# Supplementary Note: Sequential Swaps in a Nanobody Against a Bacterial Methylated-DNA–Protein-Cysteine S-Methyltransferase

The target was a bacterial methylated-DNA–[protein]-cysteine S-methyltransferase, with the sequence: MKIYYAHIELGQNAAFVSATEAGLLCLLLGEPEISLKFQAWEEKFGATFIRDDDRFGDLAVDLAGYFCGLQMDFGYRLDLRGSSVFERMVWDKAIQIPYGQVRSYKWVAEQIHQPNAAKAVGRALWANPLPIVIPCHRVIQKDLSIGGFSAGAGWKERLLMLERGELRIL

The starting binder was a nanobody, numbered, like the target, sequentially along the chain: QVQLVESGGGLVQAGGSLRLSCAASGSNSPMGMVGWYRQAPGKQRDFLAVIVRGDRTNYADSVKGRFTISRDNAKNTAYLQMNSLKVEDTAVYYCAALIKLDIYKIYWGQGTQVTVSS

Predicted complex (target, then binder):
């Protein structure tokens, strides 16, 4: 299996992107440690990694525009192999949340007709392989707190501030 | 080796206009994103405007309505038309670009001085 990849500089930040012939596979924000991820993919899928900047030129421009405060349409084909039906339902609903708007975990659960599944929705959003493209950051707690977020980069908060016009990342 | 070169800066009276240019050399690949920034003495570099594919643009509130970003992809050149200039617009102006075939780096120009006198 061929996995195409590139590194994108976005101001003081970096992003790693990867794709297959089927579509975008992974987006990692910040300064990701990717050597272990390459090793795991090679072992699990027999993957061969090929650097291909040309493949990601449009995505890099769209991410740069987004970080400059533009509302971008990320209508790329996605390779969501290994995702569950539940995860795809959650992610499909998250994609429908407009730029600059937010919805609750409970709202997502209700929209997929599983109103008691807010915790499972949170786990599905955490498993999102393509942040920004699948805008998981737009799903927050009903009380408007950000909700669960990994310690460290604070990316969810930064993306919400960006979309509100309160921060410019690039 | 890619270089961005700003030109068109200078001295202008308040209320006047200037047009800045940003030309990319050393690459045949188009500038996919071009941004204009400025830095006044003792201040942080401020975002002014961006243009991306489809000629989609965004502007900082401080310049919206007065400045216009544009580009000519055939010449691999971007422009910043600055109208109704104010003394507060005095700064060094920089362009920055993402080159589609060289996406691992944002390139920055050397800067061009704009001085607005009262």
């Amino acid at each position: 299996m061929k996995i195409y990849y590139a590194h994108i500089e976005l101001g003081q930040n970096a992003a790693f992107v990867s794709a297959t012939e089927a579509g975008l596979l992974c987006l990692l924000l910040g300064e990701p440690e990717i050597s272990l991820k390459f090793q795991a993919w090679e072992e699990k899928f027999g993957a061969t990694f090929i650097r291909d900047d040309d493949r990601f030129g449009d995505l890099a421009v769209d991410l740069a525009g987004y970080f400059c405060g533009l509302q971008m349409d990320f209508g790329y084909r996605l390779d969501l192999r290994g995702s569950s039906v539940f995860e795809r339902m959650v992610w499909d609903k998250a994609i429908q949340i407009p730029y600059g708007q937010v919805r609750s975990y409970k709202w997502v659960a209700e929209q997929i007709h599983q109103p008691n599944a807010a915790k499972a929705v949170g786990r599905a959003l955490w498993a999102n392989p393509l942040p920004i493209v699948i805008p998981c950051h737009r799903v927050i707690q009903k009380d408007l707190s950000i909700g669960g977020f990994s310690a460290g980069a604070g990316w969810k908060e930064r993306l919400l501030m960006l979309e509100r016009g309160e921060l410019r990342i690039l | 080796q890619v270089q961005l070169v700003e030109s068109g800066g200078g001295l202008v009276q308040a209320g006047g206009s200037l047009r800045l240019s940003c030309a990319a050399s050393g690459s045949n690949s188009p500038m996919g994103m071009v941004g204009w920034y400025r830095q006044a003495p003792g201040k942080q570099r401020d975002f002014l405007a961006v243009i991306v594919r489809g000629d989609r643009t965004n502007y900082a509130d401080s310049v919206k309505g007065r400045f216009t970003i544009s580009r000519d992809n055939a010449k691999n050149t971007a422009y910043l038309q600055m109208n109704s200039l104010k003394v507060e617009d005095t700064a060094v102006y920089y362009c920055a670009a993402l080159i589609k075939l060289d996406i691992y780096k944002i390139y920055w120009g050397q800067g061009t001085q704009v001085t607005v006198s009262s």

Structures and outcomes alike were computed, the outcomes by scoring the predicted binding interface; nothing here was measured.

## Trial 1: N58W

If the binder took on N58W, its engagement with the target would likely be impaired. Binder Asn58, in CDR2, had used its side chain to hydrogen-bond the backbone of target Cys68 while resting against target Leu70. Trp58 kept only the Leu70 contact. Elsewhere, binder Phe47 lost Cys68, binder Leu101 lost target Asp54, and the salt bridge of binder Lys100 moved from target Asp58 to Asp54. The loss of a polar partner for the Cys68 backbone probably contributed. The starting design remained the baseline.

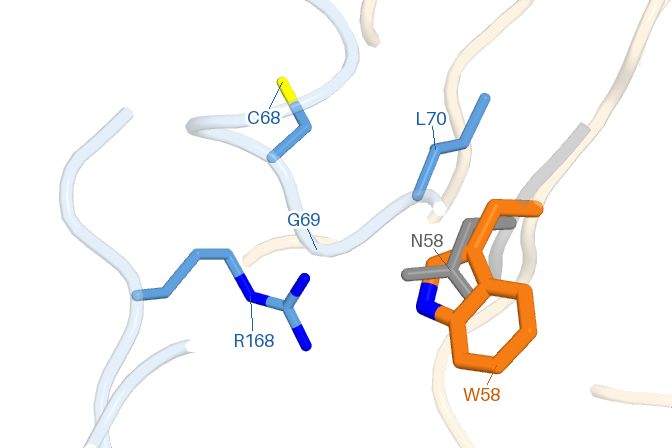
Close-up of N58W, with the old side chain in gray, the new one in orange, and target residues Cys68, Gly69, Leu70 and Arg168 in blue. Throughout, dashed lines are the polar contacts of just the one model drawn; the description keeps to bonds found in a majority of the models.

## Trial 2: K105N

K105N was predicted to be strongly unfavorable for binding. Binder Lys105, in CDR3, made only light contact with target Glu9, and Asn105 did much the same. Around it, neighboring Ile106 lost its backbone hydrogen bond to Glu9, while binder Tyr104 gained contacts with target Arg51 and Asp53. Lysine's positive charge suits Glu9 and neutral asparagine gives that up, which may be part of the reason, but the contacts do not fully explain so large a drop. The baseline was unchanged.

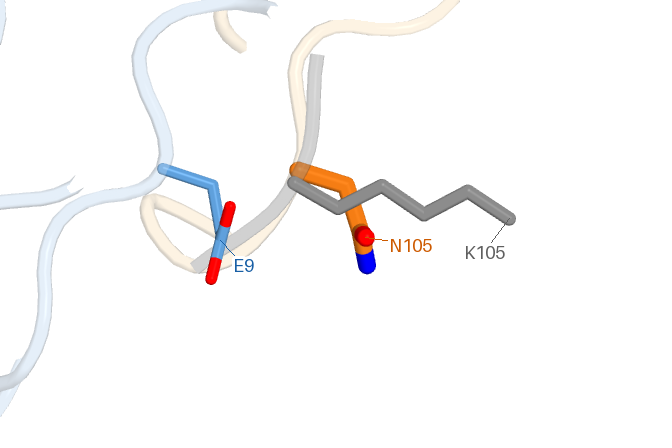
Close-up of K105N beside target Glu9.

## Trial 3: N58F

Relative to the baseline, N58F made the binder a poorer predicted binder of the target. This swap returned to CDR2 position 58, where the asparagine side chain bonded the Cys68 backbone and touched Leu70. Phe58 covered more of the target surface, lying against Cys68, Gly69 and Leu70, but could not form the hydrogen bond. As with tryptophan at this position, added aromatic surface apparently did not make up for the lost polar contact. Asn58 stayed in the baseline.

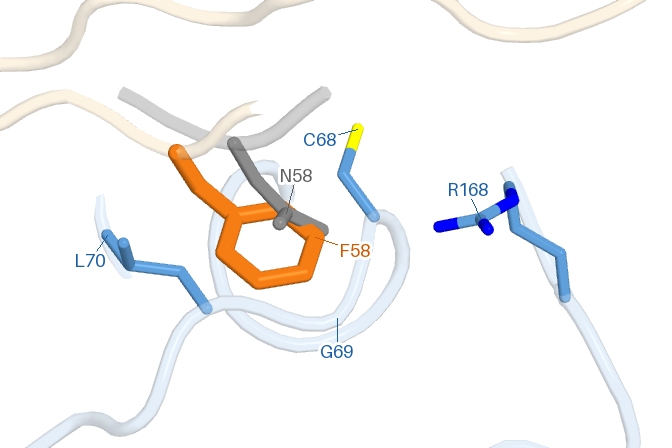
Close-up of N58F, with target residues Cys68, Gly69, Leu70 and Arg168.

## Trial 4: K100L + Y104K

So, the K100L + Y104K variant versus the baseline: the variant was predicted to bind tighter. Both positions are in CDR3. Lys100 had formed a salt bridge with target Asp58 and lain against target Val61; Leu100 instead touched target Gly57. Tyr104 had only grazed the target, whereas Lys104 paired backbone to backbone with Glu9, despite sitting near the like-charged Arg51. Binder Met33 gained target Leu170, and the side chain of binder Arg53 gained a hydrogen bond to the Asp58 backbone. In exchange, Arg53 lost its contact with Val61, Ile103 its backbone pairing with Glu9, and Ile106 its packing there. The new contacts may have outweighed the lost salt bridge, but the two swaps were not separated. Both were carried forward into a new baseline.

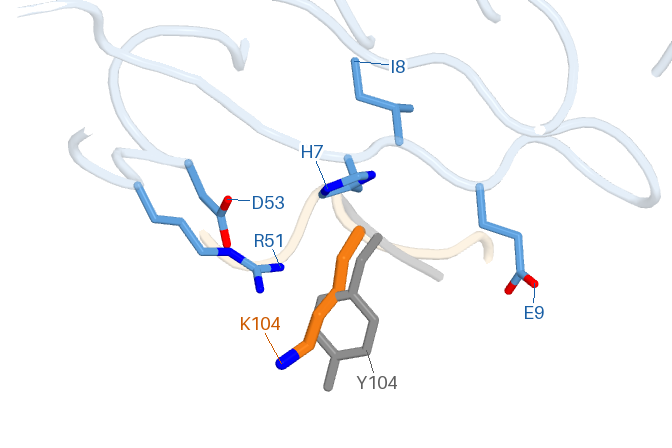
Close-up of Y104K, with target residues His7, Ile8, Glu9, Arg51 and Asp53.

## Trial 5: L98F + L101T

L98F + L101T was worth a look, because the pair was predicted to impair binding badly. In CDR3, Leu98 had nestled against target Ala60 and Val61; Phe98 left both for Ile8, Glu9 and Ala64. Leu101 had packed against Asp54, which Thr101 only brushed. Lys104 also lost its backbone pairing with Glu9, though Ile106 regained contact with that residue. The larger ring at 98 may have disturbed the loop, but the pair cannot be split into separate effects. Neither swap was kept.

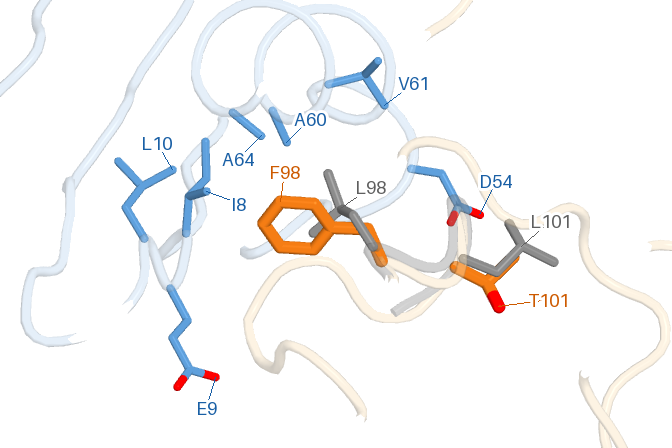
Close-up of L98F + L101T, with target residues Ile8, Glu9, Leu10, Asp54, Ala60, Val61 and Ala64.

## Trial 6: Y59R + I103P

Effect on affinity, Y59R + I103P: none expected. Tyr59, in CDR2, had lightly touched target Arg168, and Arg59 made no steady contact, perhaps because the two carry like charges. In CDR3, Ile103 had covered Ile8, Asp53, Phe56 and Ala60 on the target; Pro103 reached only Asp53 and Gly57. The predicted interface seemed to tolerate this smaller footprint, although opposing effects of the two swaps could have canceled. The baseline kept Tyr59 and Ile103.

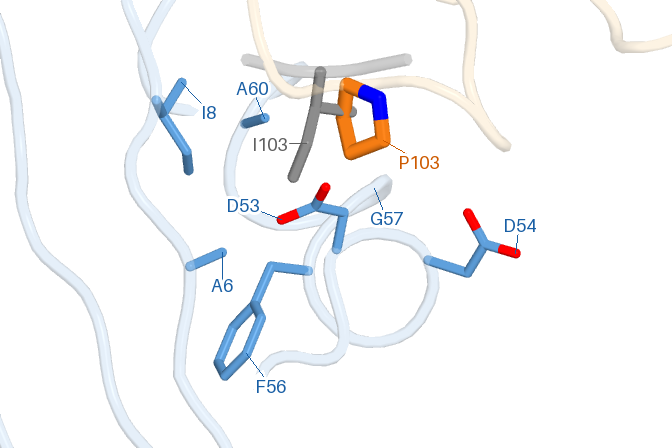
Close-up of I103P, with target residues Ala6, Ile8, Asp53, Asp54, Phe56, Gly57 and Ala60.

## Trial 7: T57R

If the binder took on T57R, its engagement with the target would likely be preserved. Thr57, in CDR2, only skimmed target Leu70, and so did Arg57. The side chain of Arg53 lost its hydrogen bond to the Asp58 backbone, without a noticeable predicted cost. The added charge had no obvious partner, which fits the flat result. The baseline kept Thr57.

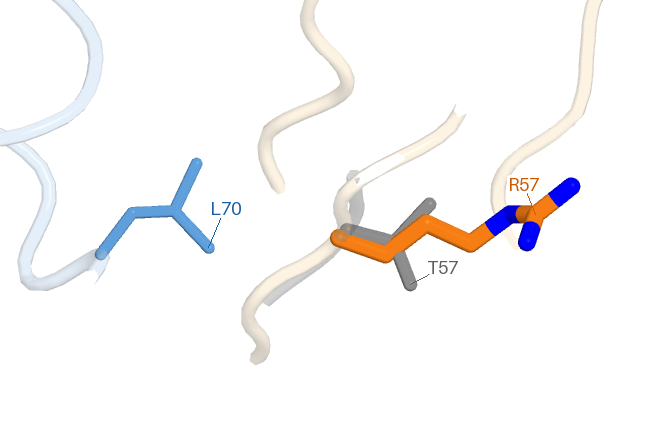
Close-up of T57R beside target Leu70.

## Trial 8: Y59H + I103V

Y59H + I103V was predicted to be neutral for binding. His59, like Arg59 before it, lost the light touch on Arg168. Val103 held on to Asp53 and Ala60 but gave up Ile8 and Phe56, as might be expected of a shorter side chain. Once again, trimming position 103 while changing position 59 left the prediction about level. Neither swap was carried forward.

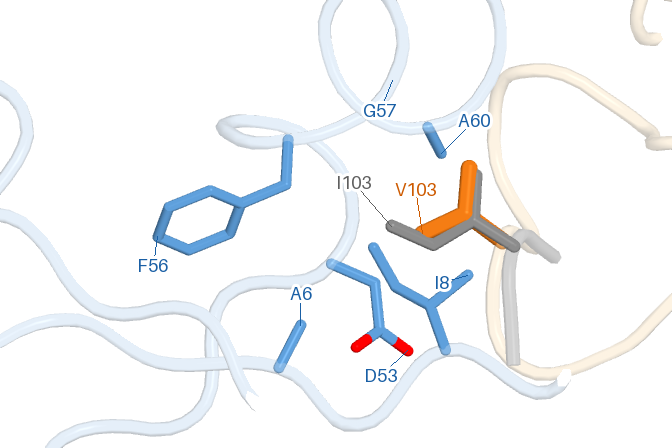
Close-up of I103V, with target residues Ala6, Ile8, Asp53, Phe56, Gly57 and Ala60.

## Trial 9: V50I

Relative to the baseline, V50I made the binder a poorer predicted binder of the target. Val50, in CDR2, had touched both Cys68 and Leu70; Ile50 kept only Cys68. Met33 lost Leu170, and Arg53 lost its side-chain hydrogen bond to the Asp58 backbone. Isoleucine is just as greasy as valine but slightly larger, so the likelier problem was fit. Val50 stayed.

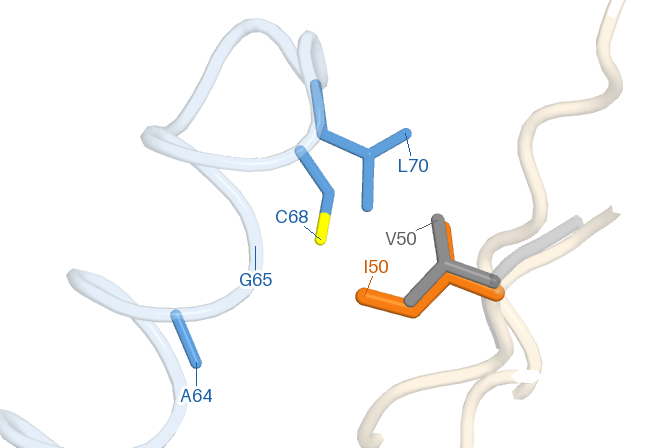
Close-up of V50I, with target residues Ala64, Gly65, Cys68 and Leu70.

## Trial 10: L98K + I106V

So, the L98K + I106V variant versus the baseline: the variant was predicted to bind much weaker. The binder also settled in a different pose, so individual contacts compare only loosely. Leu98 had rested against Ala60 and Val61, while Lys98 formed a salt bridge with target Asp62 and touched Met72. Ile106 had paired backbone to backbone with Glu9 and covered Leu10 and Leu170; Val106 met Asp58 and Val61 instead. Placing a charge where a greasy side chain had sat may have unsettled the original pose, but the swaps were not tested apart. The baseline was unchanged.

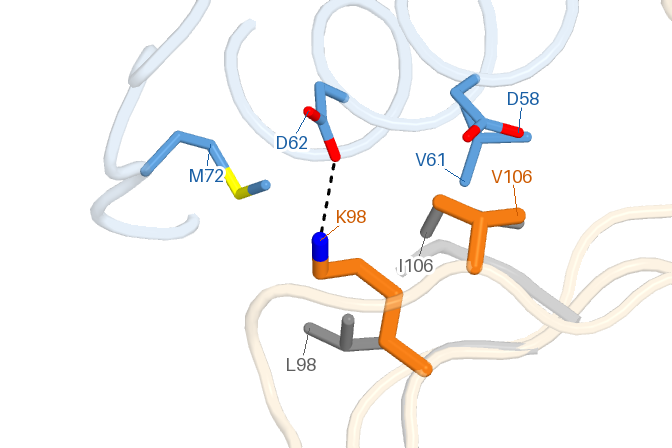
Close-up of L98K + I106V, with the old binder laid onto the new pose and target residues Asp58, Val61, Asp62 and Met72.

## Trial 11: V52T

V52T was worth a look, because this single swap was predicted to impair binding severely. Val52, in CDR2, had sat among target Val61, Leu70 and Met72. Thr52 touched Asp62 instead, in a shifted pose. Threonine is close to valine in size but more polar, so the greasy surroundings probably suited it less. Val52 stayed.

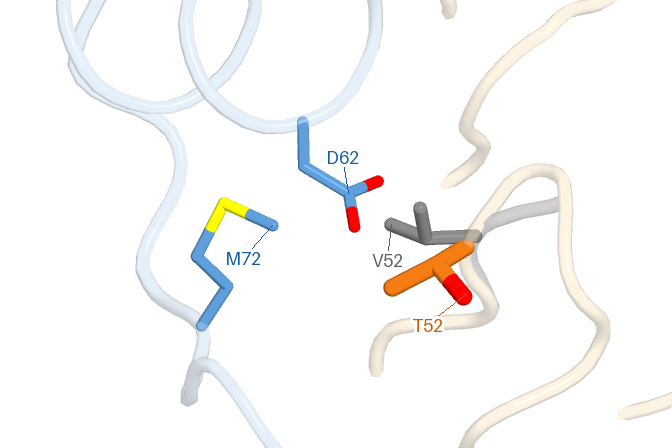
Close-up of V52T, with the old binder laid onto the new pose and target residues Asp62 and Met72.

## Trial 12: I103R

Effect on affinity, I103R: beneficial, by prediction. Ile103 had lain against Ile8, Asp53, Phe56 and Ala60, whereas Arg103 made only light contact with Arg51 and Asp53. Neighboring Lys104 took up contacts with Ile8, Phe56 and Gly57, while Met33 lost Leu170. Lys104's wider contact may have offset what Ile103 gave up, though the contacts alone do not settle why the result improved. Arg103 was carried forward, joining Leu100 and Lys104 in the new baseline.

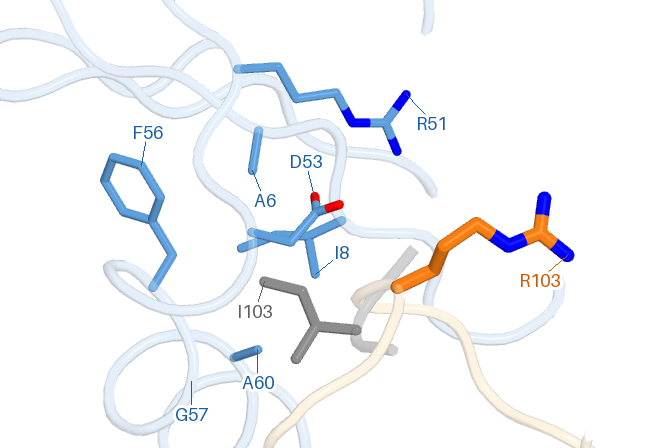
Close-up of I103R, with target residues Ala6, Ile8, Arg51, Asp53, Phe56, Gly57 and Ala60.

## Trial 13: G32L

If the binder took on G32L, its engagement with the target would likely be severely impaired. Gly32, in CDR1, passed close to Val61 with little contact, and Leu32 packed firmly against it. Yet Val52 lost Val61, the backbone of Tyr59 lost its hydrogen bond to Arg168, and Leu101 lost Asp54. The bulkier side chain probably crowded its neighbors. Gly32 stayed.

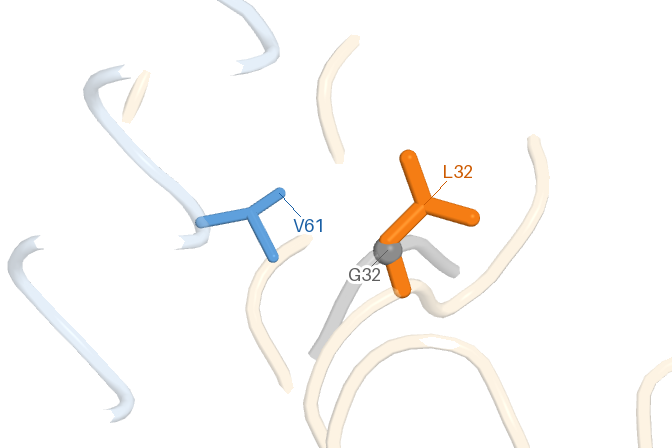
Close-up of G32L beside target Val61.

## Trial 14: V52L + L98F

V52L + L98F was predicted to be strongly unfavorable for binding. Leu52 met the same target residues as Val52: Val61, Leu70 and Met72. Phe98 kept Leu98's contacts with Leu10, Ala60 and Val61 and added Ala64. The side chain of Asn58 also gained a hydrogen bond to the Gly69 backbone. Against this, Tyr59 lost its backbone bond to Arg168, Leu101 lost Asp54, and Lys104 lost Ile8. Both new side chains were larger, and overfilling is a plausible cause, though neither swap can be singled out. The baseline was unchanged.

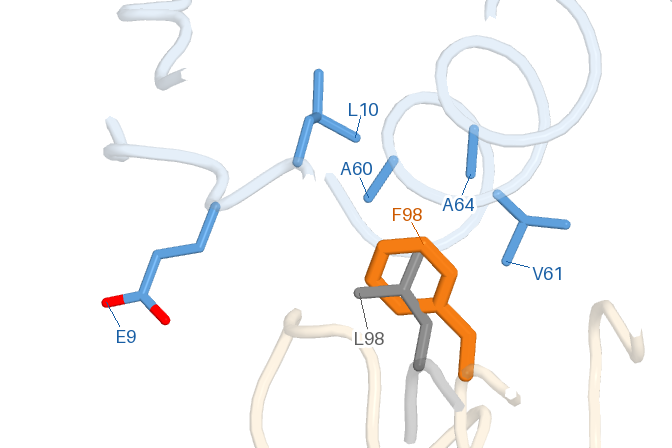
Close-up of L98F, with target residues Glu9, Leu10, Ala60, Val61 and Ala64.

## Trial 15: D102E

Relative to the baseline, D102E made the binder an equivalent predicted binder of the target. Asp102, in CDR3, had lightly touched Asp53 and Asp54, and Glu102 grazed only Asp53. Arg103 gained a salt bridge with Glu9, while Val52 lost Val61 and Lys104 lost Phe56. The swap kept the negative charge, in keeping with a small net effect. Asp102 stayed.

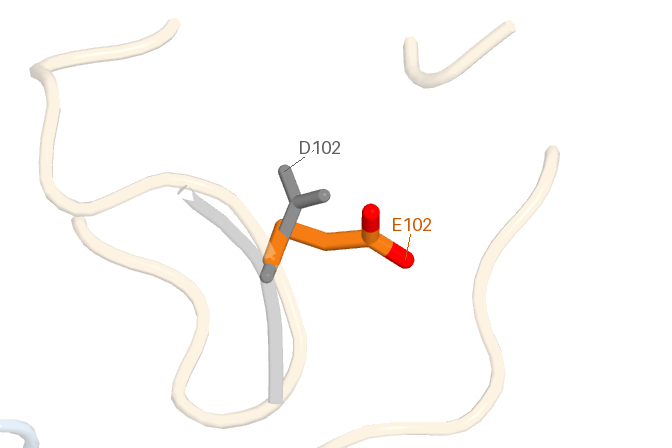
Close-up of D102E, with no target residue close enough to be drawn.

## Trial 16: G32L + D102E

So, the G32L + D102E variant versus the baseline: the variant was predicted to bind far weaker. Leu32 again packed against Val61, while Glu102 made no steady target contact. The Tyr59 backbone bond to Arg168 disappeared, as did Leu101's contact with Asp54 and Lys104's with Phe56. Since D102E alone had been neutral and G32L alone strongly harmful in prediction, the bulk at position 32 was the likelier cause. Neither swap was kept.

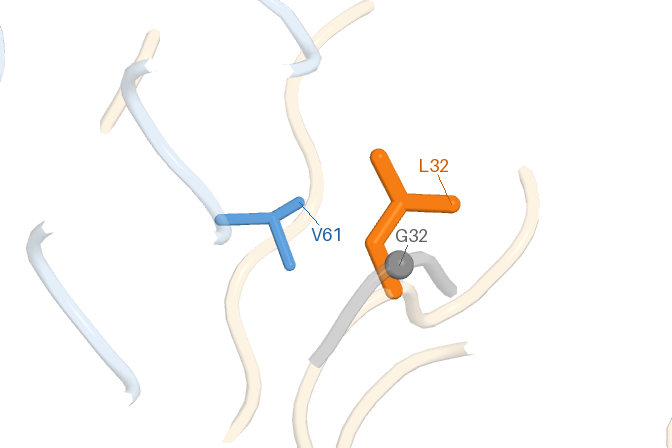
Close-up of G32L beside target Val61.

## Trial 17: D102E + K104Y

D102E + K104Y was worth a look, although it wasn't predicted to move binding to the target. Glu102 made a backbone hydrogen bond to Arg51. Tyr104 preserved the backbone pairing with Glu9 and the contacts with Ile8, Gly57 and Ala60, but lost Asp53 and Phe56. Leu100 gained Asp53, and Arg103 gained packing and a salt bridge with Glu9; Tyr59 lost its backbone bond to Arg168, and Leu101 lost Asp54. Gains and losses appeared to balance. The baseline kept Asp102 and Lys104.

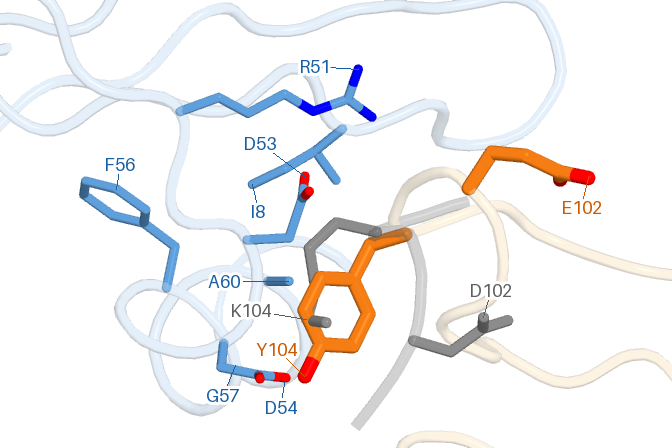
Close-up of D102E + K104Y, with target residues Ile8, Arg51, Asp53, Asp54, Phe56, Gly57 and Ala60.

## Overall best design

The best predicted design was the baseline set in trial 12, which differed from the start by K100L + I103R + Y104K: QVQLVESGGGLVQAGGSLRLSCAASGSNSPMGMVGWYRQAPGKQRDFLAVIVRGDRTNYADSVKGRFTISRDNAKNTAYLQMNSLKVEDTAVYYCAALILLDRKKIYWGQGTQVTVSS

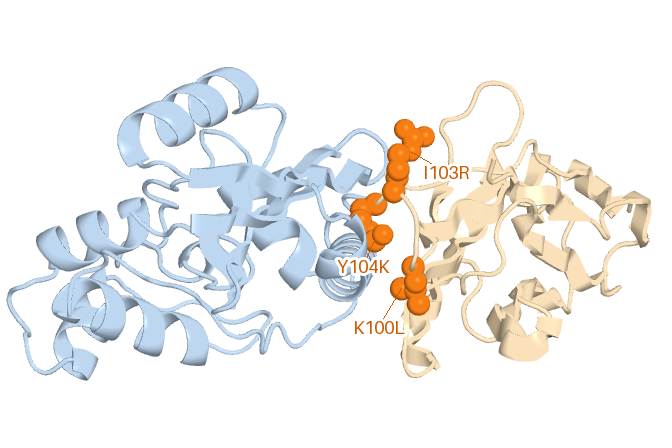
The whole final complex, with the target in pale blue, the binder in pale orange, and the side chains that differ from the start as orange spheres.

## What this target wants from a binder

The predictions favored a compact, greasy center. Val52 served best among Val61, Leu70 and Met72: threonine was strongly unfavorable alone, and leucine was too when paired with L98F. Val50 was preferred over isoleucine beside Cys68 and Leu70. Leu98 suited Ala60 and Val61, and every variant with phenylalanine or lysine there fared far worse, though always alongside a second swap. Gly32 was best left small.

Polar contacts mattered at the edges. Asn58 was favored for its side-chain bond to the Cys68 backbone, which neither aromatic replacement retained. Lys105 was favored near Glu9, for reasons only partly clear. Arg53, with salt bridges to Asp58 and Asp62, and Arg56, bonded to the Gln71 backbone, looked well matched but were never varied.

The rest of CDR3 was more forgiving. Position 103 did not need a greasy side chain: arginine was favored, while proline and valine were neutral in combination with changes at 59. Position 104 appeared to accept lysine or tyrosine in the later baseline, provided its backbone pairing with Glu9 survived. Leu100 was favored only as part of a pair, so its own share remains uncertain. Positions 57 and 102 offered little to gain from the swaps tried.

Overall, the predictions advised against adding bulk near Val61, placing polar or charged groups in the greasy center, or giving up Asn58's hydrogen bond for more surface contact.